# Nanobody design against an HPt domain-containing protein

The target was an HPt domain-containing protein from Planctomycetaceae.

Target sequence: MISTQNLEPVRSEYADDEDFAELLEMFAEEIPDRRQRLEAAFADQNIEEVKTLAHQLKGAGGGYGYPDLTVVAARLESACKELDSAAMQTHYEALHAYLARITH

Starting nanobody (numbered sequentially, like the target): QVQLQESGGGLVQPGGSLRLSCAASGDISKFLEPGWYRQSPGKQRELVATIYPRGVTDHVYSVKGRFTISRENAKNAWYLQMNSLKPEDTGVYYCHARLSRGLDSWGQGTQVTVSS

Here is the predicted structure of the unmutated complex.
Amino acid sequence: MISTQNLEPVRSEYADDEDFAELLEMFAEEIPDRRQRLEAAFADQNIEEVKTLAHQLKGAGGGYGYPDLTVVAARLESACKELDSAAMQTHYEALHAYLARITH
Amino acid sequence: QVQLQESGGGLVQPGGSLRLSCAASGDISKFLEPGWYRQSPGKQRELVATIYPRGVTDHVYSVKGRFTISRENAKNAWYLQMNSLKPEDTGVYYCHARLSRGLDSWGQGTQVTVSS
Repeated sequence: MISTQNLEPVRSEYADDEDFAELLEMFAEEIPDRRQRLEAAFADQNIEEVKTLAHQLKGAGGGYGYPDLTVVAARLESACKELDSAAMQTHYEALHAYLARITH
Repeated sequence: QVQLQESGGGLVQPGGSLRLSCAASGDISKFLEPGWYRQSPGKQRELVATIYPRGVTDHVYSVKGRFTISRENAKNAWYLQMNSLKPEDTGVYYCHARLSRGLDSWGQGTQVTVSS
């Protein structure tokens, strides 16, 4: 990644919906663990686990109101389906960096 | 701390239906992404379906259109309706949810066998 502006926290599109505030907070608190699981799976070259984690984050983006999460996660999932090693590296790095920006 | 218990598995003929239930012993408001996984003999456990906030559900391709995940918050439970069952759906089905701080909760599993 060339730009440092993407160190800025990302808030959910639904951050102002009090009915989901607790779930959004719990999701954000879970992100470091998901990030670590993704990192471990990628380091182990466990392509099926990376694909599963990416698939889950793709769905989570829609459910929790992070549309860019869905985009980045879908790209990694597709790279895993195609067994495209260069694309997997690129989109893993993008997803891994994006996850660090999801905070309360 | 929170326990999950599956029920509703069994033996069924191809084309049949089963409904799995997951009962939670605690307040499911602390659960992220209630879901179902399955494990076929000799294979890794795989995701089947997940519930996200605001009624968003997702199903993996191999079961889309045949399985439906749903939940009843008042009963602290979620379900998997399985229609048009195929022999390749045979396996142990586990309910799952994530808790905070990297903790998962898993059921003990219920066997589903699809055989003529």

All structures and effects here come from computational prediction, and none was confirmed by experiment.

## Round 1: E33Q and S100T

E33Q in CDR1, with S100T in CDR3, was computed to be highly unfavorable relative to the starting design. Binder Glu33 had formed a salt bridge with target Arg34 and a hydrogen bond with target Tyr64, while Ser100 had only grazed the target. The variant could not be placed reliably. Removing the charge that complemented Arg34 was a plausible cause, though untested alone.

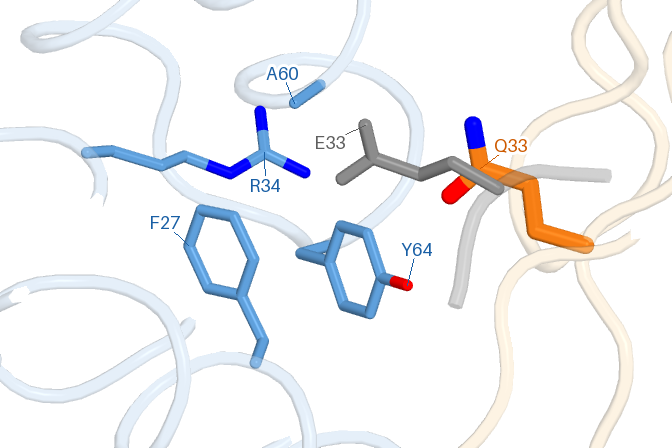
E33Q near target Arg34 and Tyr64, with the old side chain gray, the new one orange and target residues blue. The close-ups each come from a single predicted structure, whose polar contacts are dashed; the text goes by what most predictions agree on, which may be fewer bonds.

## Round 2: Y52L and P53L

With Y52L and P53L in CDR2, predicted binding was reduced. Binder Tyr52 had covered target Gly59 and Ala60 and hydrogen-bonded to the Gln56 backbone. Leucine lost that bond and shifted toward Gly63 and Tyr64. Binder Leu53 reached target Leu23 and Leu24, but this may not have compensated for losing a flat ring and a rigid proline. The starting design remained the running best.

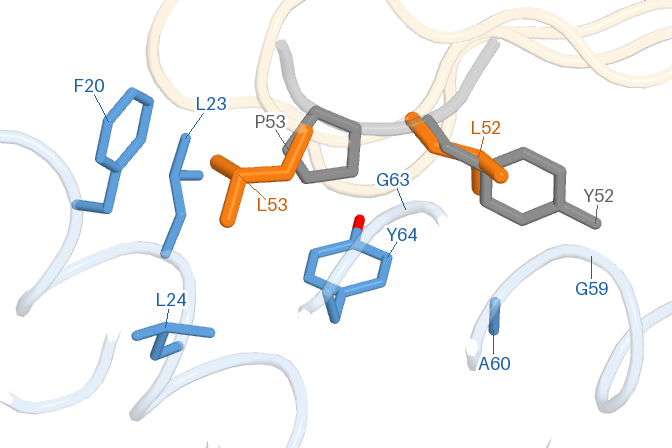
Y52L and P53L among target Phe20, Leu23, Gly59 and Tyr64.

## Round 3: Y52F and D58N

The CDR2 pair Y52F and D58N was favored by the calculation and became the running best. Binder Phe52 still covered target Gly59 and Ala60, so the hydroxyl seemed dispensable. Asn58 lay against target His55 and bonded to its backbone, which an amide can do as a hydrogen-bond donor. Binder Thr50 gained a hydrogen bond to target Gln56, and binder Arg54 traded its bond to target Tyr14 for a salt bridge with Asp17. Neither change could be credited separately.

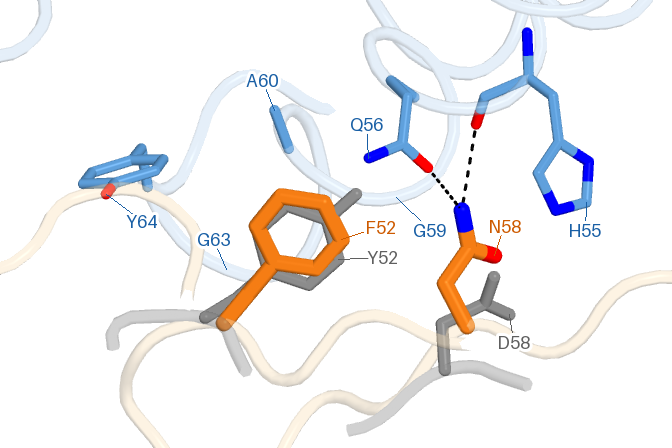
Y52F and D58N beside target His55, Gln56, Gly59 and Ala60.

## Round 4: R54Y and G102Q

R54Y in CDR2 and G102Q in CDR3 made the nanobody much less likely to bind, by the model. Binder Tyr54 touched target Tyr14 and Phe20, but offered Asp17 only a hydrogen bond in place of the salt bridge. The backbone bond from binder Gly102 to target Glu30 vanished, perhaps because glutamine could not adopt glycine's conformation. Both changes were dropped.

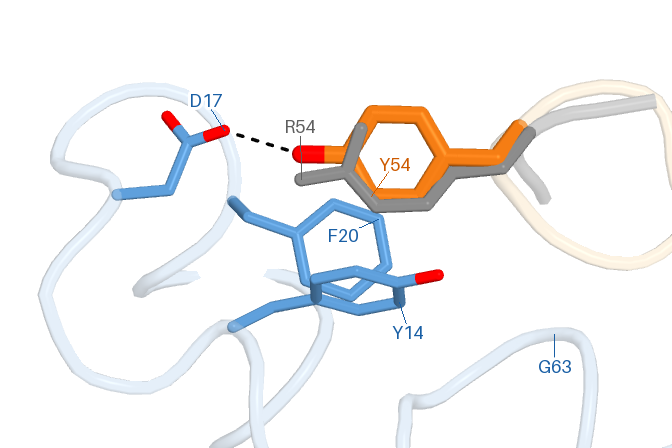
R54Y near target Tyr14, Asp17 and Phe20.

## Round 5: E33W and R54M

The calculation strongly disfavored E33W in CDR1 combined with R54M in CDR2. These changes removed the charges that had paired with target Arg34 and Asp17, respectively, and no trustworthy binding arrangement emerged. Hydrophobic side chains probably made poor partners for those residues, and neither was kept.

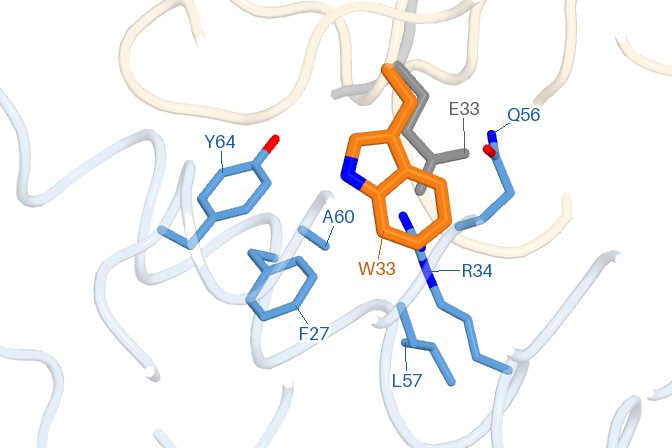
E33W laid onto the earlier design's pose, near target Phe27, Arg34 and Tyr64.

## Round 6: F31L and F52H

F31L in CDR1 and F52H in CDR2 were together predicted to be very harmful and were discarded. Binder position 31 stayed at the fringe of the interface. His52 still covered target Gly59 and Ala60, but binder Thr50 lost its bond to target Gln56. A smaller, more polar ring may have suited this patch less well, although the contacts hardly explained so large an effect.

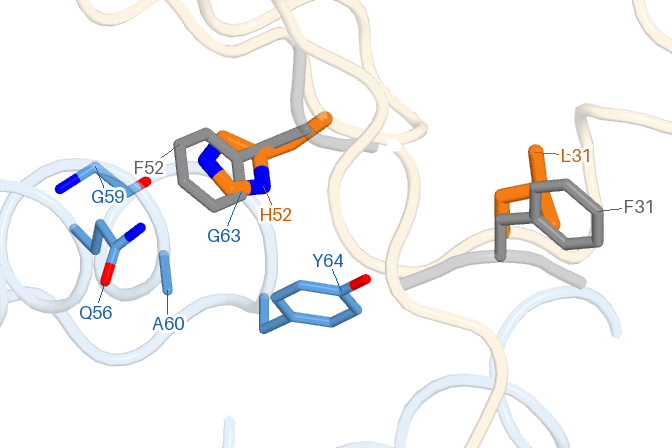
F52H, from the variant also carrying F31L, near target Gln56, Gly59 and Ala60.

## Round 7: R54L and D104E

Predicted binding was reduced by R54L in CDR2 with D104E in CDR3. Binder Leu54 rested against target Tyr14 and Phe20 but could not pair with Asp17. The longer Glu104 formed a salt bridge with target Arg37, which aspartate had only brushed in the running best. The new ion pair apparently did not make up for losing the arginine, and the variant was set aside.

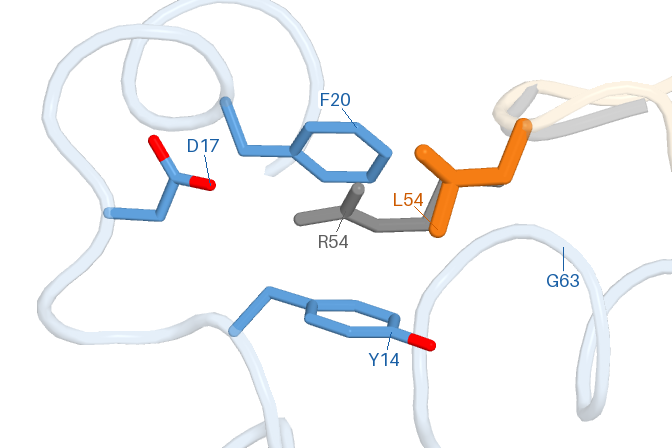
R54L beside target Tyr14, Asp17 and Phe20.

## Round 8: N58D and L99N

Reverting CDR2 with N58D while adding L99N in CDR3 was computed to be very unfavorable, so neither change was retained. Binder Asp58 still bonded to target His55, but no longer to its backbone, and position 99 remained marginal. Binder Leu32 lost its contact with target Phe27 and its backbone bond to Tyr64, and the bond from binder Thr50 to target Gln56 disappeared. This suggested a subtle shift across the interface.

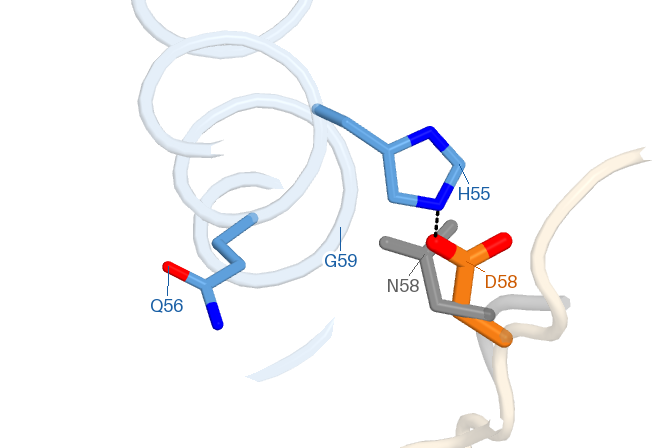
N58D near target His55, Gln56 and Gly59.

## Round 9: R54F and L99Y

The variant with R54F in CDR2 and L99Y in CDR3 was less likely to bind, by the model. Binder Phe54 met target Phe20 but gave up arginine's contacts with Tyr14 and Asp17. Tyr99, like the leucine, scarcely reached target Met26. The added rings seemed a poor exchange for the polar interaction, and the running best stood.

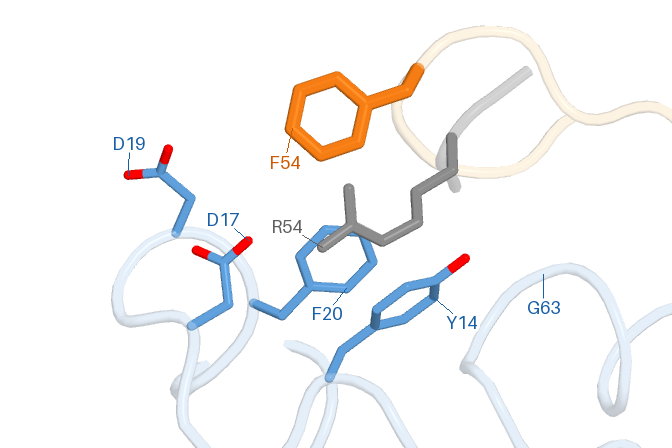
R54F among target Tyr14, Asp17, Asp19 and Phe20.

## Round 10: S29A and S100L

S29A in CDR1 and S100L in CDR3 were disfavored by the calculation and went no further. Binder Ala29 lost serine's faint contact with target Leu23, while Leu100 settled against target Met26. Meanwhile, binder Leu32 lost side-chain contact with target Phe27 and Tyr64. Extra bulk in CDR3 may have disturbed the hydrophobic contacts made by CDR1.

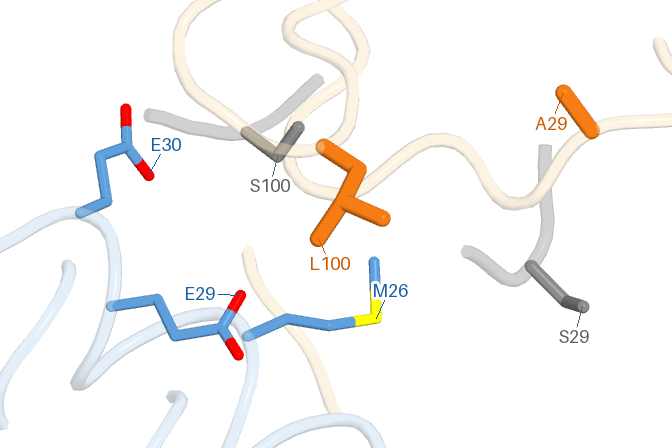
S100L, from the variant also carrying S29A, near target Met26, Glu29 and Glu30.

## Round 11: E33M and F52R

With E33M in CDR1 and F52R in CDR2, predicted binding was sharply reduced. Methionine could not keep the salt bridge to target Arg34, and arginine replaced the ring over target Gly59 and Ala60 with a flexible, charged chain. Either could have explained why the model found no dependable placement. The running best was unchanged.

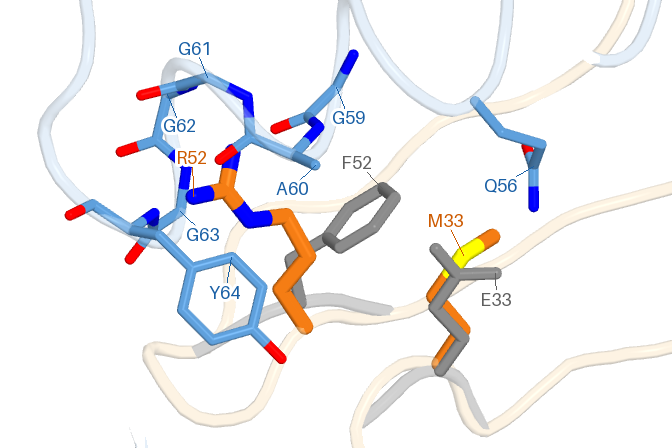
F52R, from the variant also carrying E33M, laid onto the earlier design's pose near target Gly59, Ala60 and Tyr64.

## Round 12: S29T and R98G

S29T in CDR1 with R98G in CDR3 was predicted to be helpful, and both were carried forward. Binder Thr29 stayed peripheral. Binder Arg98 had formed salt bridges with target Glu30 and Asp33, but had also sat close to target Arg34 and Arg37. Glycine removed attraction and repulsion alike, and relief of the repulsion may have mattered more. Binder Glu33 regained its bond to target Tyr64, while binder Arg54 switched from target Asp17 back to a hydrogen bond with Tyr14.

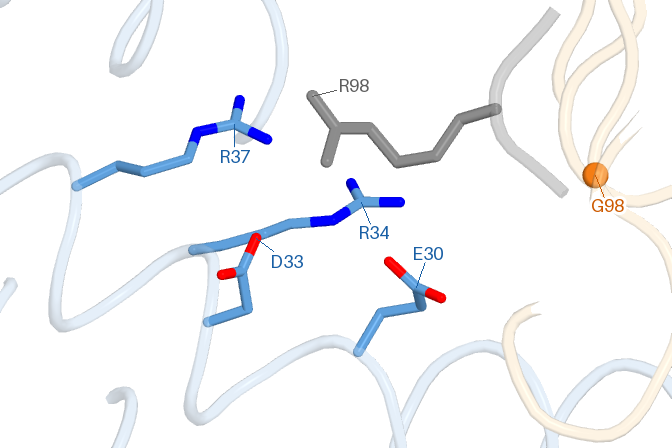
R98G near target Glu30, Asp33, Arg34 and Arg37.

## Round 13: T29L and F52L

Against the new running best, T29L in CDR1 and F52L in CDR2 were computed to be strongly unfavorable and were dropped. Binder Leu29 still only skimmed target Leu23. Leu52 kept target Gly59 and Ala60 and reached Tyr64, but lost Gln56, as did binder Thr50. A branched chain probably covered this shallow surface less well than a flat ring.

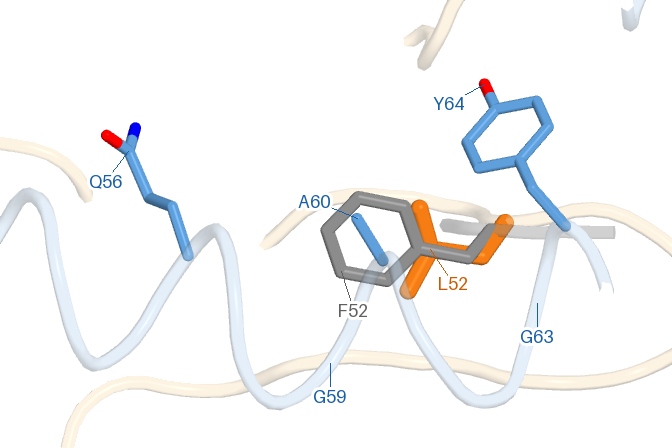
F52L beside target Gln56, Gly59, Ala60 and Tyr64.

## Round 14: F52L and P53G

F52L and P53G, both in CDR2, were predicted to be very harmful. Binder Leu52 moved from target Gln56, Gly59 and Ala60 toward Gly63 and Tyr64. Gly53 kept none of proline's contacts with target Phe20, Gly63 and Tyr64, and probably loosened the loop as well. Phe52 and Pro53 stayed in the running best.

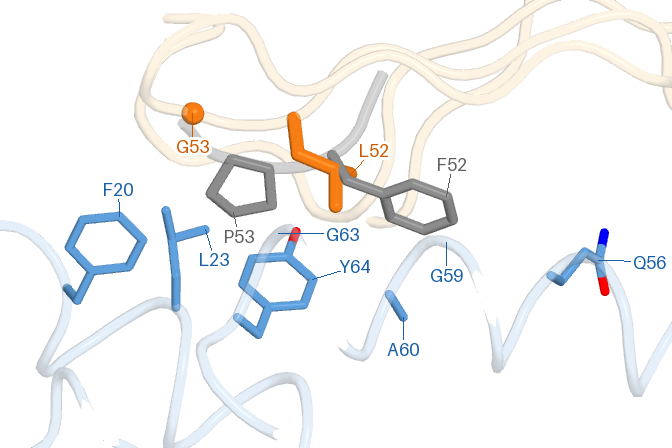
F52L and P53G near target Phe20, Gly59, Gly63 and Tyr64.

## Round 15: E33Q and T50L

By the model, E33Q in CDR1 with T50L in CDR2 left the nanobody far less likely to bind. Binder Gln33 still reached target Arg34, but through a hydrogen bond instead of a salt bridge. Leu50 lacked the hydroxyl that had bonded to target Gln56, and binder Phe52 also lost touch with that residue. Both polar anchors appeared weakened, and neither change was kept.

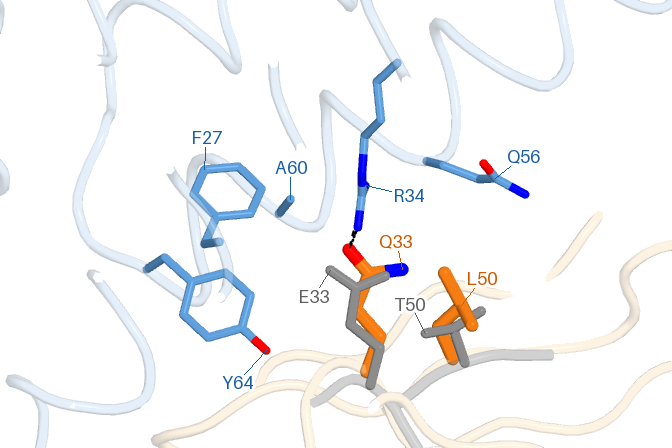
E33Q and T50L near target Arg34, Gln56 and Tyr64.

## Round 16: P34Q and S100G

Predicted binding was improved by P34Q in CDR1 and S100G in CDR3, which joined the running best. Binder position 34 made no consistent target contact before or after, and Gly100 only brushed target Met26 and Glu30. Elsewhere, binder Leu32 regained its backbone bond to target Tyr64 as Glu33 lost that partner, and binder Arg54 paired with target Asp17 again. The benefit was probably indirect, perhaps through greater backbone freedom.

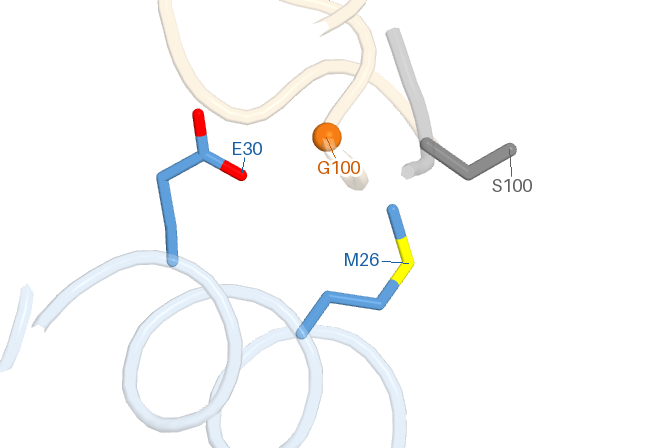
S100G near target Met26 and Glu30, with the old binder laid onto the new pose.

## Round 17: T29S and N58D

The reversions T29S in CDR1 and N58D in CDR2 were disfavored by the calculation and were not adopted. Binder position 29 remained marginal. Asp58 bonded to target His55 but lost asparagine's backbone bond, and binder Tyr37 replaced Thr50 as the hydrogen-bond partner of target Gln56. The echo of round 8 suggested a preference for asparagine, though that change was never made alone.

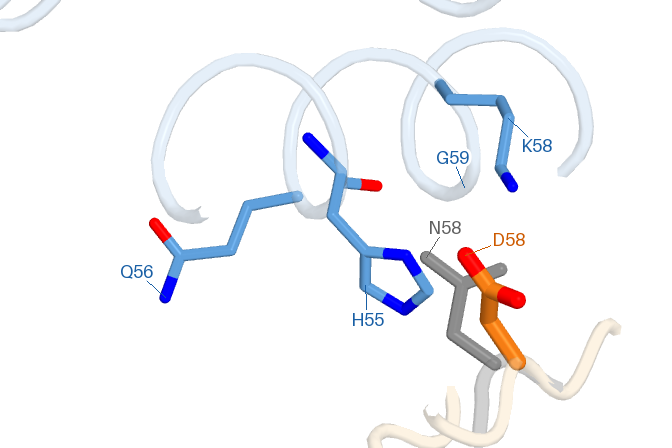
N58D near target His55, Gln56, Lys58 and Gly59.

## What the target wants from a binder

The best design came from round 16 and carried S29T, P34Q, Y52F, D58N, R98G and S100G. Its modelled interface was confident, and its predicted binding was greatly improved over the start.

Best sequence: QVQLQESGGGLVQPGGSLRLSCAASGDITKFLEQGWYRQSPGKQRELVATIFPRGVTNHVYSVKGRFTISRENAKNAWYLQMNSLKPEDTGVYYCHAGLGRGLDSWGQGTQVTVSS

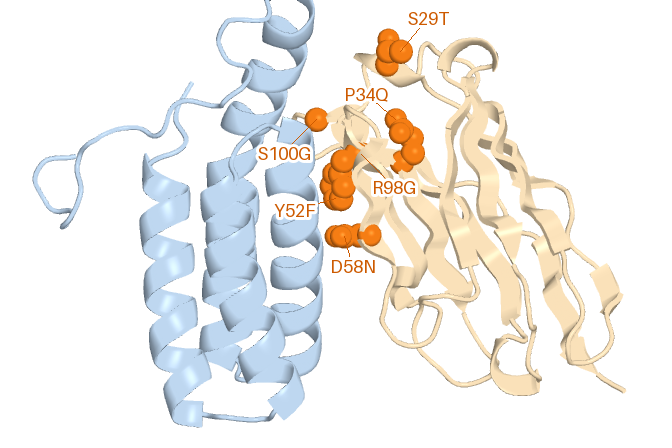
The whole final complex, with the target pale blue, the binder pale orange and side chains that differ from the start as orange spheres.

Because changes came in pairs, preferences at single positions are inferences. The predictions favor a hydrophobic center: binder Phe52 over target Gln56, Gly59 and Ala60, binder Pro53 against target Phe20, Leu23 and Tyr64, and binder Leu32 against target Met26 and Phe27.

Around it, they favor matched polar groups: binder Glu33 for target Arg34, binder Arg54 for target Asp17 and Tyr14, binder Thr50 for target Gln56, and binder Asn58 for the target His55 backbone. In CDR3, they favor glycine at 98, 100 and 102, with the loop's backbone bonding to target Glu30 and binder Arg101 pairing with target Glu29.

They argue against neutralizing binder positions 33 or 54, putting leucine, histidine or arginine at 52, replacing Pro53, or crowding a positive charge against target Arg34 and Arg37.